A tryptophan on a helix, with two phenylalanines nearby and several arginines farther along the surface, marks this site on a reverse transcriptase domain-containing protein from Tetrapoda. The binder is a helical miniprotein of 70 residues.

Target sequence: MLHMPSLDITTSTESPNEAASTGRRKAREFNFEKWNARITDLRKQVEELFEIKYAQAIKAKGPVSVPYPLFQSHVEDLYVEGLPEGIPFRRPSTYGIPRLERILLAKERIRFVIKK

Starting binder: PMEVLKNMEKQAEDLEKADADALEDIESLMKDFSKMKNMYVFSEKEQKMAKKVEKKMKRAYRKLERKRNS

Here is the predicted structure of the unmutated complex.
């Protein structure tokens, strides 16, 4: 026999399906919302950090969008210092939560370097 | 939940284009997706999106693993 029929547990009271479904849905929505809020907030903070540090390096008046493709193609002239060990410079949307958190902990060390 | 799935889809798409050093990030994303999939009962529309996201995560993982091994 490749399987056994399971014995049904017949303990049932009022309307467990309706109450249980409502409770599970509410709890699951909270967990999804908490995760999404956390990663969205972390990404936003790192994006803002990079924009501020880049703007400082080019001496702009305010935050400026980081030209990530240029940092991929001109690595000798455009790079970032101060990132935690083992974390490559990439668009923040590609980092997991652990890397996002480590970057923020090191924010005072992060500098964009632009050479001629 | 659809917002979350779209967020995960975008991250998987971006990771597919990254270098092998993104394996840690795609593995982290796949673990989070699995936890959430196990904790939530998806509607029919959400199930279709979840399957799409999972397929993209697996594709990104294979590409990044191949880059590491080449």
């Amino acid at each position: 026999m490749l399987h056994m029929p399971s014995l049904d547990i017949t303990t049932s009271t009022e309307s467990p399906n309706e109450a249980a479904s409502t409770g599970r849905r509410k709890a699951r929505e909270f967990n999804f919302e908490k995760w999404n809020a956390r990663i969205t907030d972390l990404r936003k903070q790192v994006e803002e950090l990079f924009e501020i540090k880049y703007a400082q390096a080019i001496k702009a008046k305010g935050p400026v969008s980081v030209p990530y493709p240029l940092f991929q193609s001109h690595v000798e002239d455009l790079y970032v210092e101060g990132l935690p060990e083992g974390i490559p410079f990439r668009r923040p949307s590609t980092y997991g939560i652990p890397r996002l958190e480590r970057i923020l902990l090191a924010k005072e060390r992060i500098r964009f370097v632009i050479k001629k | 939940p659809m917002e979350v799935l779209k967020n995960m889809e975008k991250q998987a798409e971006d990771l597919e284009k990254a270098d092998a050093d993104a394996l840690e990030d795609i593995e982290s994303l796949m673990k989070d997706f699995s936890k959430m999939k196990n904790m939530y009962v998806f509607s029919e529309k959400e199930q279709k999106m979840a399957k799409k996201v999972e397929k993209k995560m697996k594709r990104a993982y294979r590409k990044l693993e191949r880059k590491r091994n080449s």

Every structure and effect described here is computed rather than measured. Each step makes two replacements in the template, the best binder so far. In the questions, replaced residues are the binder's and their contact partners are the target's.

## Step 1: Q11W and D25K

Q: Gln11, in helix 1, hydrogen-bonds to Arg43 and the Tyr95 backbone. Asp25, in helix 2, forms salt bridges with Arg90 and Arg99. If we make Q11W and D25K, do we lose affinity?

A: Yes, predicted affinity falls, and no reliable binding pose emerges. Lysine probably repels the target arginines that aspartate attracts, though the bulky tryptophan may contribute.

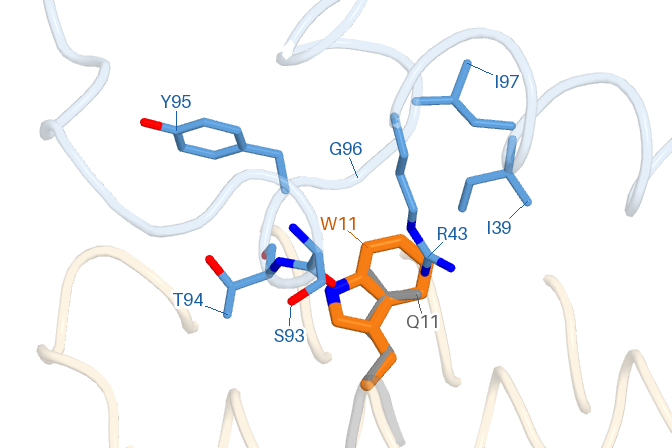
Q11W near target Arg43 and Tyr95, with the old side chain gray, the new one orange and target residues blue. Only one of the repeated predictions is pictured each time, with dashes for its possible hydrogen bonds; the text follows the consensus of the predictions, so the two can differ.

## Step 2: L15H and M36K

Q: Leu15, in helix 1, rests against Thr94, and Met36, in helix 2, against Phe32 and Trp35. Say we introduce L15H and M36K. Gain, loss or no real change?

A: A predicted loss, with the binder's placement uncertain. Both replacements add polarity, and lysine's charge may be costly to bury against the target's rings.

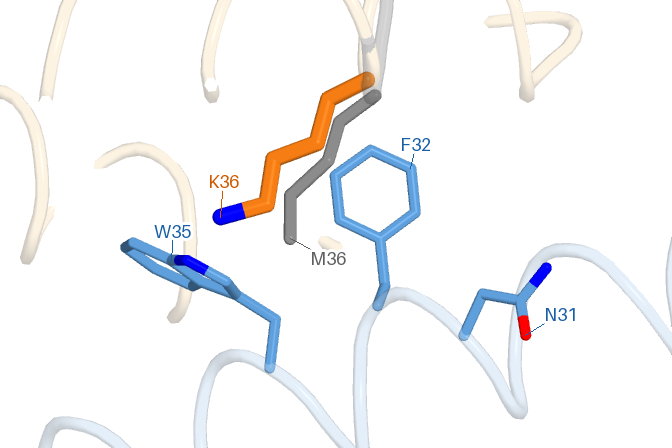
M36K beside target Phe32 and Trp35.

## Step 3: Q11E and D21Y

Q: Gln11 bonds to Arg43, while Asp21, in helix 2, touches Pro88 and pairs with Arg90. Do Q11E and D21Y tend to improve or spoil binding?

A: They tend to spoil it in the prediction, which gives no dependable pose. Losing the salt bridge to target Arg90 may outweigh any attraction the new glutamate offers.

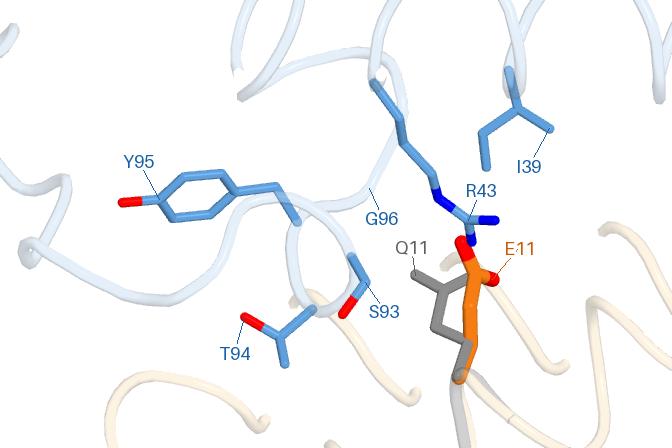
Q11E near target Arg43 and Tyr95.

## Step 4: M36Y and Y40F

Q: Met36 contacts Phe32 and Trp35, and loop residue Tyr40 contacts Arg28 and Phe32. With M36Y and Y40F, does the binder hold on as well?

A: No, it is predicted to hold on less well. The new contacts are uncertain, but a rigid tyrosine may crowd the target's rings, or the loop may miss its hydroxyl.

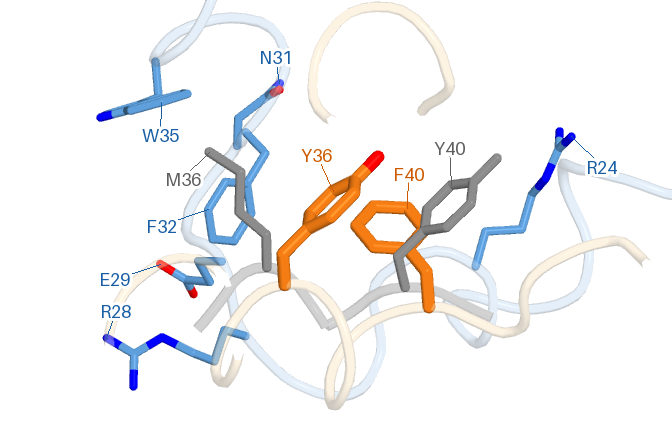
M36Y and Y40F near target Arg28, Phe32 and Trp35.

## Step 5: D25S and D32A

Q: Asp25 bridges Arg90 and Arg99, and Asp32, also in helix 2, hydrogen-bonds to Trp35. Claim: D25S with D32A makes a better binder. Agree or disagree?

A: Disagree; modelled binding is worse, without a settled pose. Removing both carboxylates probably sacrifices those polar links.

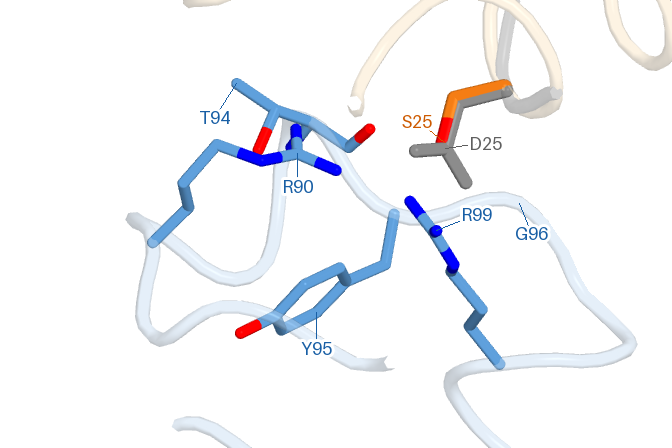
D25S near target Arg90 and Arg99.

## Step 6: N7K and D32L

Q: Asn7, in helix 1, hydrogen-bonds to Asn36 and Arg43, and Asp32 to Trp35. Might N7K with D32L bind more poorly?

A: Yes, poorer binding is expected, so the starting design remains the template. No clear pose results, but lysine may repel target Arg43, and leucine's side chain cannot hydrogen-bond.

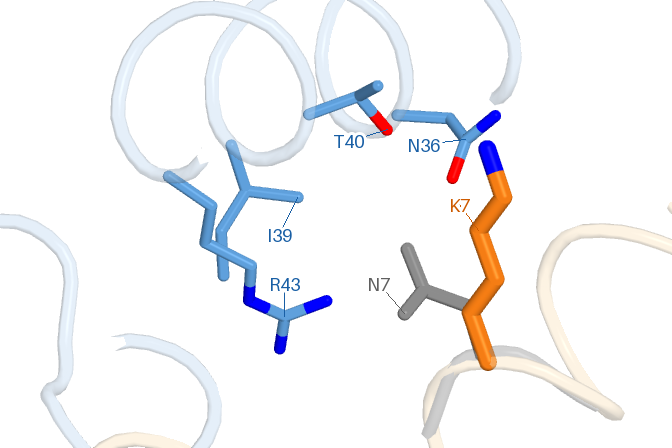
N7K near target Asn36 and Arg43.

## Step 7: A18M and M39S

Q: Loop residue Ala18 grazes Arg90, and Met39, in helix 2, only brushes Arg28 and Asn31. If we make A18M and M39S, do we lose affinity?

A: No, predicted affinity rises greatly, and this becomes the template. Met18 lies against target Arg90 and Thr94, while Ser39 touches target Phe30 and hydrogen-bonds to its backbone. Elsewhere, binder Glu24 gains a salt bridge to target Arg102, and binder Leu29 and Met36 meet target Trp35 and Phe30, respectively. The pair seems to seat both ends of helix 2 more closely, though neither replacement is tested alone.

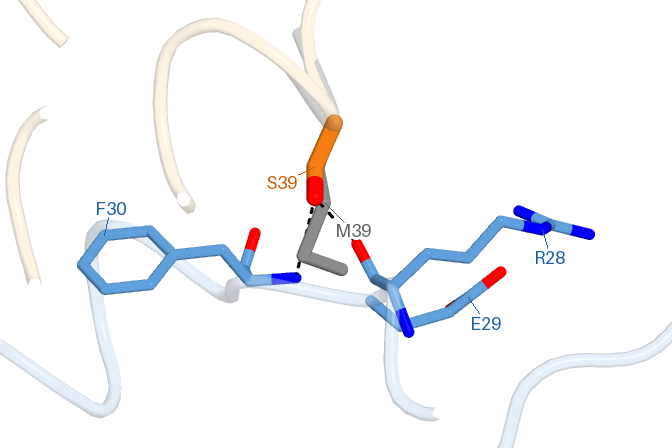
M39S near target Arg28 and Phe30.

## Step 8: E24D and D25I

Q: In helix 2, Glu24 pairs with Arg99 and Arg102, and Asp25 with Arg90 and Arg99. Say we introduce E24D and D25I. Gain, loss or no real change?

A: A large predicted loss, with no trustworthy pose. Shortening one acid and removing the other probably breaks up the salt-bridge network.

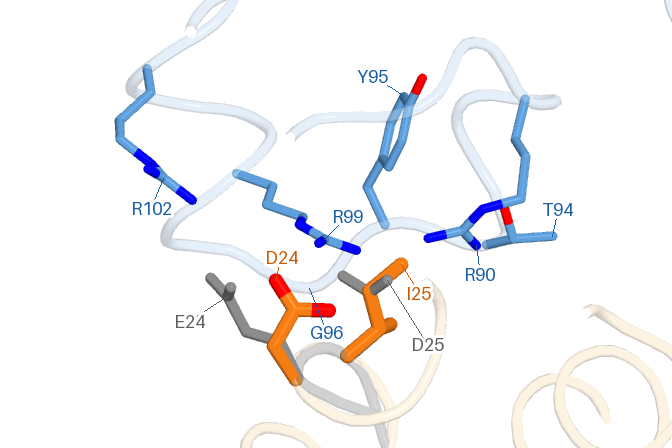
E24D and D25I near target Arg90, Arg99 and Arg102.

## Step 9: L15K and L29V

Q: Leu15 touches Thr94, and Leu29, in helix 2, touches Trp35. Do L15K and L29V tend to improve or spoil binding?

A: They spoil predicted binding badly. Lys15 brings positive charge near target Arg43, Val29 makes no lasting contact, and binder Phe42 leaves target Phe32. Repulsion and lost packing probably combine.

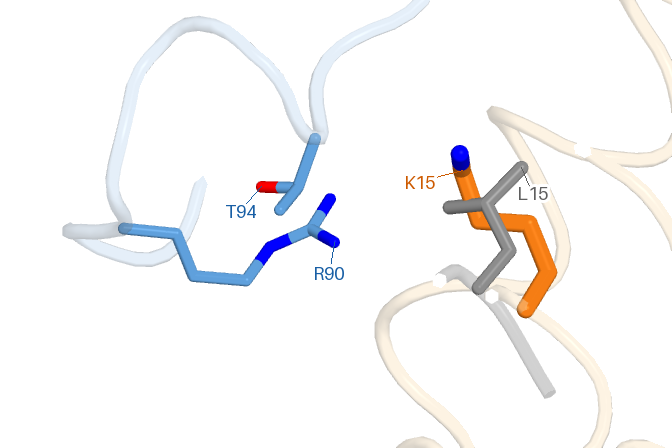
L15K near target Arg90 and Thr94.

## Step 10: V4T and D14E

Q: In helix 1, Val4 nestles against Phe32, Trp35 and Asn36, while Asp14 skims Thr94. With V4T and D14E, does the binder hold on as well?

A: Yes, and it is predicted to hold better, so both replacements enter the template. Thr4 keeps valine's packing and adds a hydrogen bond to the target's Phe32 backbone, while Glu14 has no stable contact. Threonine, shaped like valine but bearing a hydroxyl, plausibly helps, although the two effects are not separated.

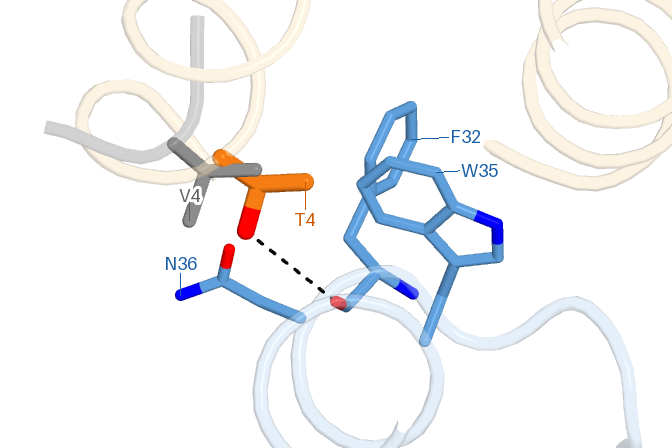
V4T beside target Phe32, Trp35 and Asn36.

## Step 11: L5M and M36I

Q: Leu5, in helix 1, scarcely reaches Phe32, while Met36 lies against Phe32 and Trp35. Claim: L5M with M36I beats the template. Agree or disagree?

A: Agree; modelled binding is better, and both are carried forward. Met5 settles against target Phe32, as do binder Met8 and Phe33. Ile36 contacts target Phe30, Asn31, Phe32 and Trp35, and binder Ser28 meets target Pro98. The added packing apparently outweighs the lost hydrogen bonds from binder Thr4 and Asn7 to target Phe32 and Asn36.

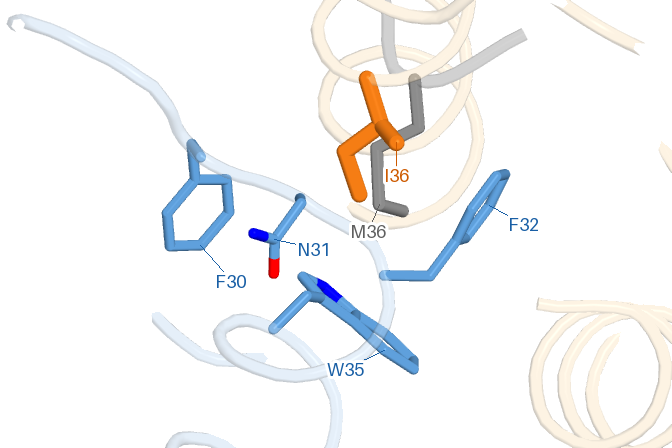
M36I beside target Phe30, Asn31, Phe32 and Trp35.

## Step 12: D21E and D25E

Q: Asp21 and Asp25 share Arg90, and Asp25 also engages Arg99 and the Gly96 backbone. Might D21E with D25E bind more poorly?

A: Yes, far poorer binding is expected, and the pose is unresolved. Charge is unchanged, which suggests that aspartate's shorter reach matters at one or both positions.

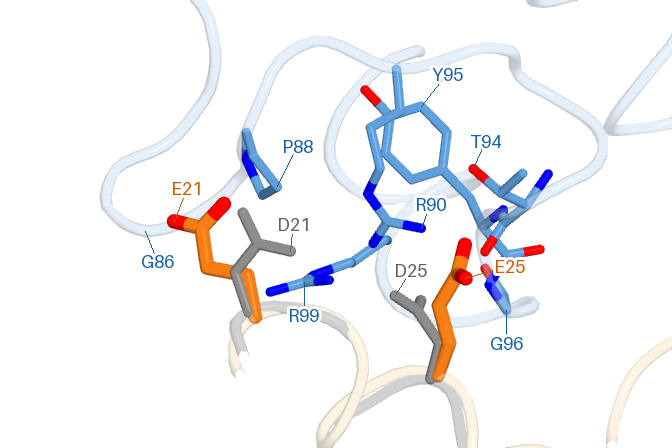
D21E and D25E near target Pro88, Arg90 and Arg99.

## Step 13: T4N and D25W

Q: Thr4 touches Phe32 and Trp35, and Asp25 bridges Arg90 and Arg99. If we make T4N and D25W, do we lose affinity?

A: Yes, predicted affinity falls sharply, leaving no credible pose. Tryptophan cannot supply the salt bridges, and asparagine may fit less snugly than threonine.

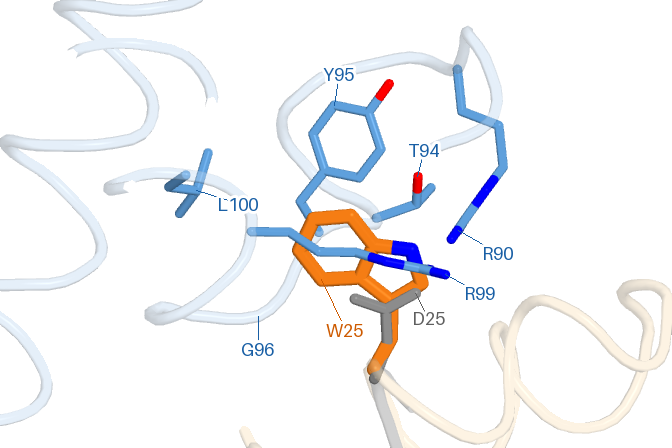
D25W near target Arg90, Tyr95 and Arg99.

## Step 14: E24Y and I36D

Q: Glu24 pairs with Arg99 and Arg102, while Ile36 sits among Phe30, Phe32 and Trp35. Say we introduce E24Y and I36D. Gain, loss or no real change?

A: A large computed loss, with no definite placement. Taking an acid from the arginines and putting one among the rings probably harms both regions.

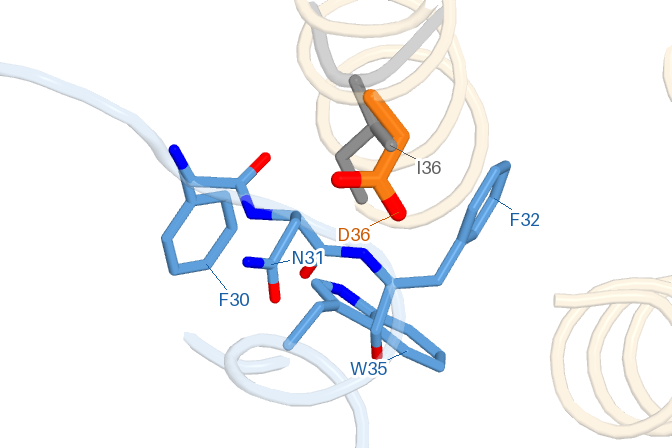
I36D beside target Phe30, Phe32 and Trp35.

## Step 15: M5F and D25K

Q: Met5 leans on Phe32, and Asp25 pairs with Arg90 and Arg99. Do M5F and D25K tend to improve or spoil binding?

A: They are predicted to spoil it severely, and no firm pose appears. Charge reversal is again a likely cause, leaving phenylalanine's own effect unknown.

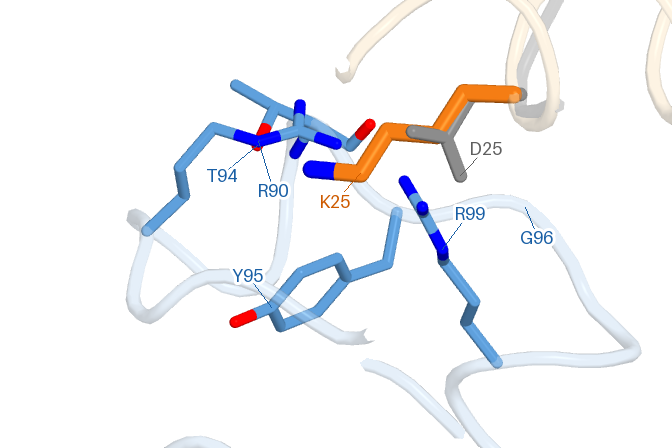
D25K near target Arg90 and Arg99.

## Step 16: T4M and F42N

Q: Thr4 contacts Phe32 and Trp35, and loop residue Phe42 also meets Phe32. With T4M and F42N, does the binder hold on as well?

A: No, its predicted hold is far weaker, and its contacts are uncertain. Methionine may be too long here, while asparagine gives up an aromatic contact.

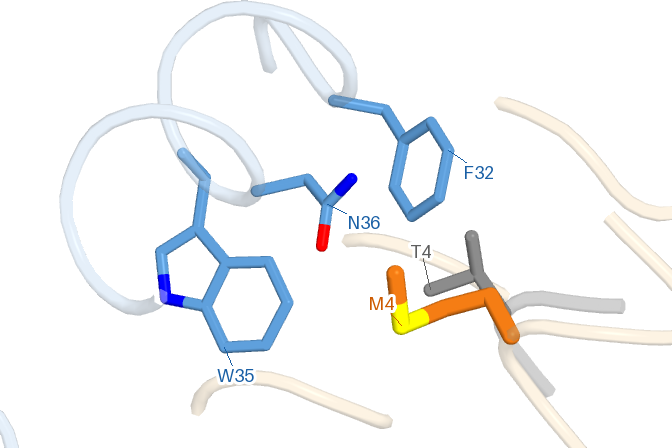
T4M beside target Phe32, Trp35 and Asn36.

## The resulting design

The best design comes from step 11 and carries V4T, L5M, D14E, A18M, M36I and M39S. It is predicted to bind far better than the start, with a confidently modelled interface.

Final binder: PMETMKNMEKQAEELEKMDADALEDIESLMKDFSKIKNSYVFSEKEQKMAKKVEKKMKRAYRKLERKRNS

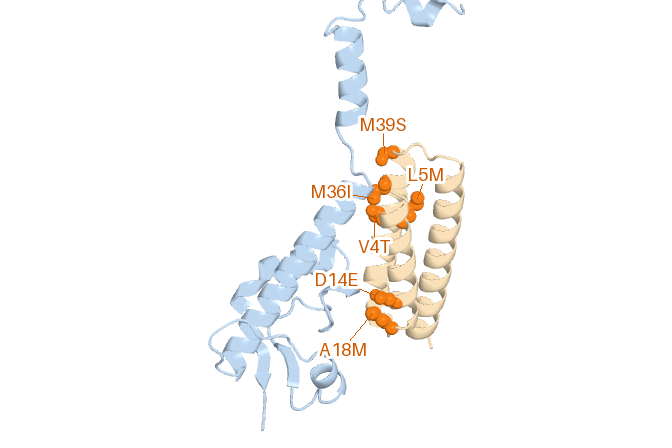
The final complex, with the target pale blue, the binder pale orange and side chains that differ from the start as orange spheres.

Around target Phe30, Phe32 and Trp35, the predictions favor close, mostly nonpolar packing. The binder supplies a compact Thr4 and a branched Ile36, supported by Met5, Met8, Leu29, Phe33, Tyr40 and Phe42. Binder Asp32 and Gln11 add hydrogen bonds to target Trp35 and Arg43, respectively.

Facing target Arg90, Arg99 and Arg102, they favor acids of particular lengths: binder Asp21, Glu24 and Asp25, with Met18 packing alongside. Every variant lacking Asp25 fares worse, even one that keeps its charge.

Because all replacements come in pairs, single-position lessons are inferences. With that caution, the predictions favor keeping those acids, and avoiding lysine at binder positions 7, 15 and 25, charge or a bulky ring at 36, and longer side chains at 4.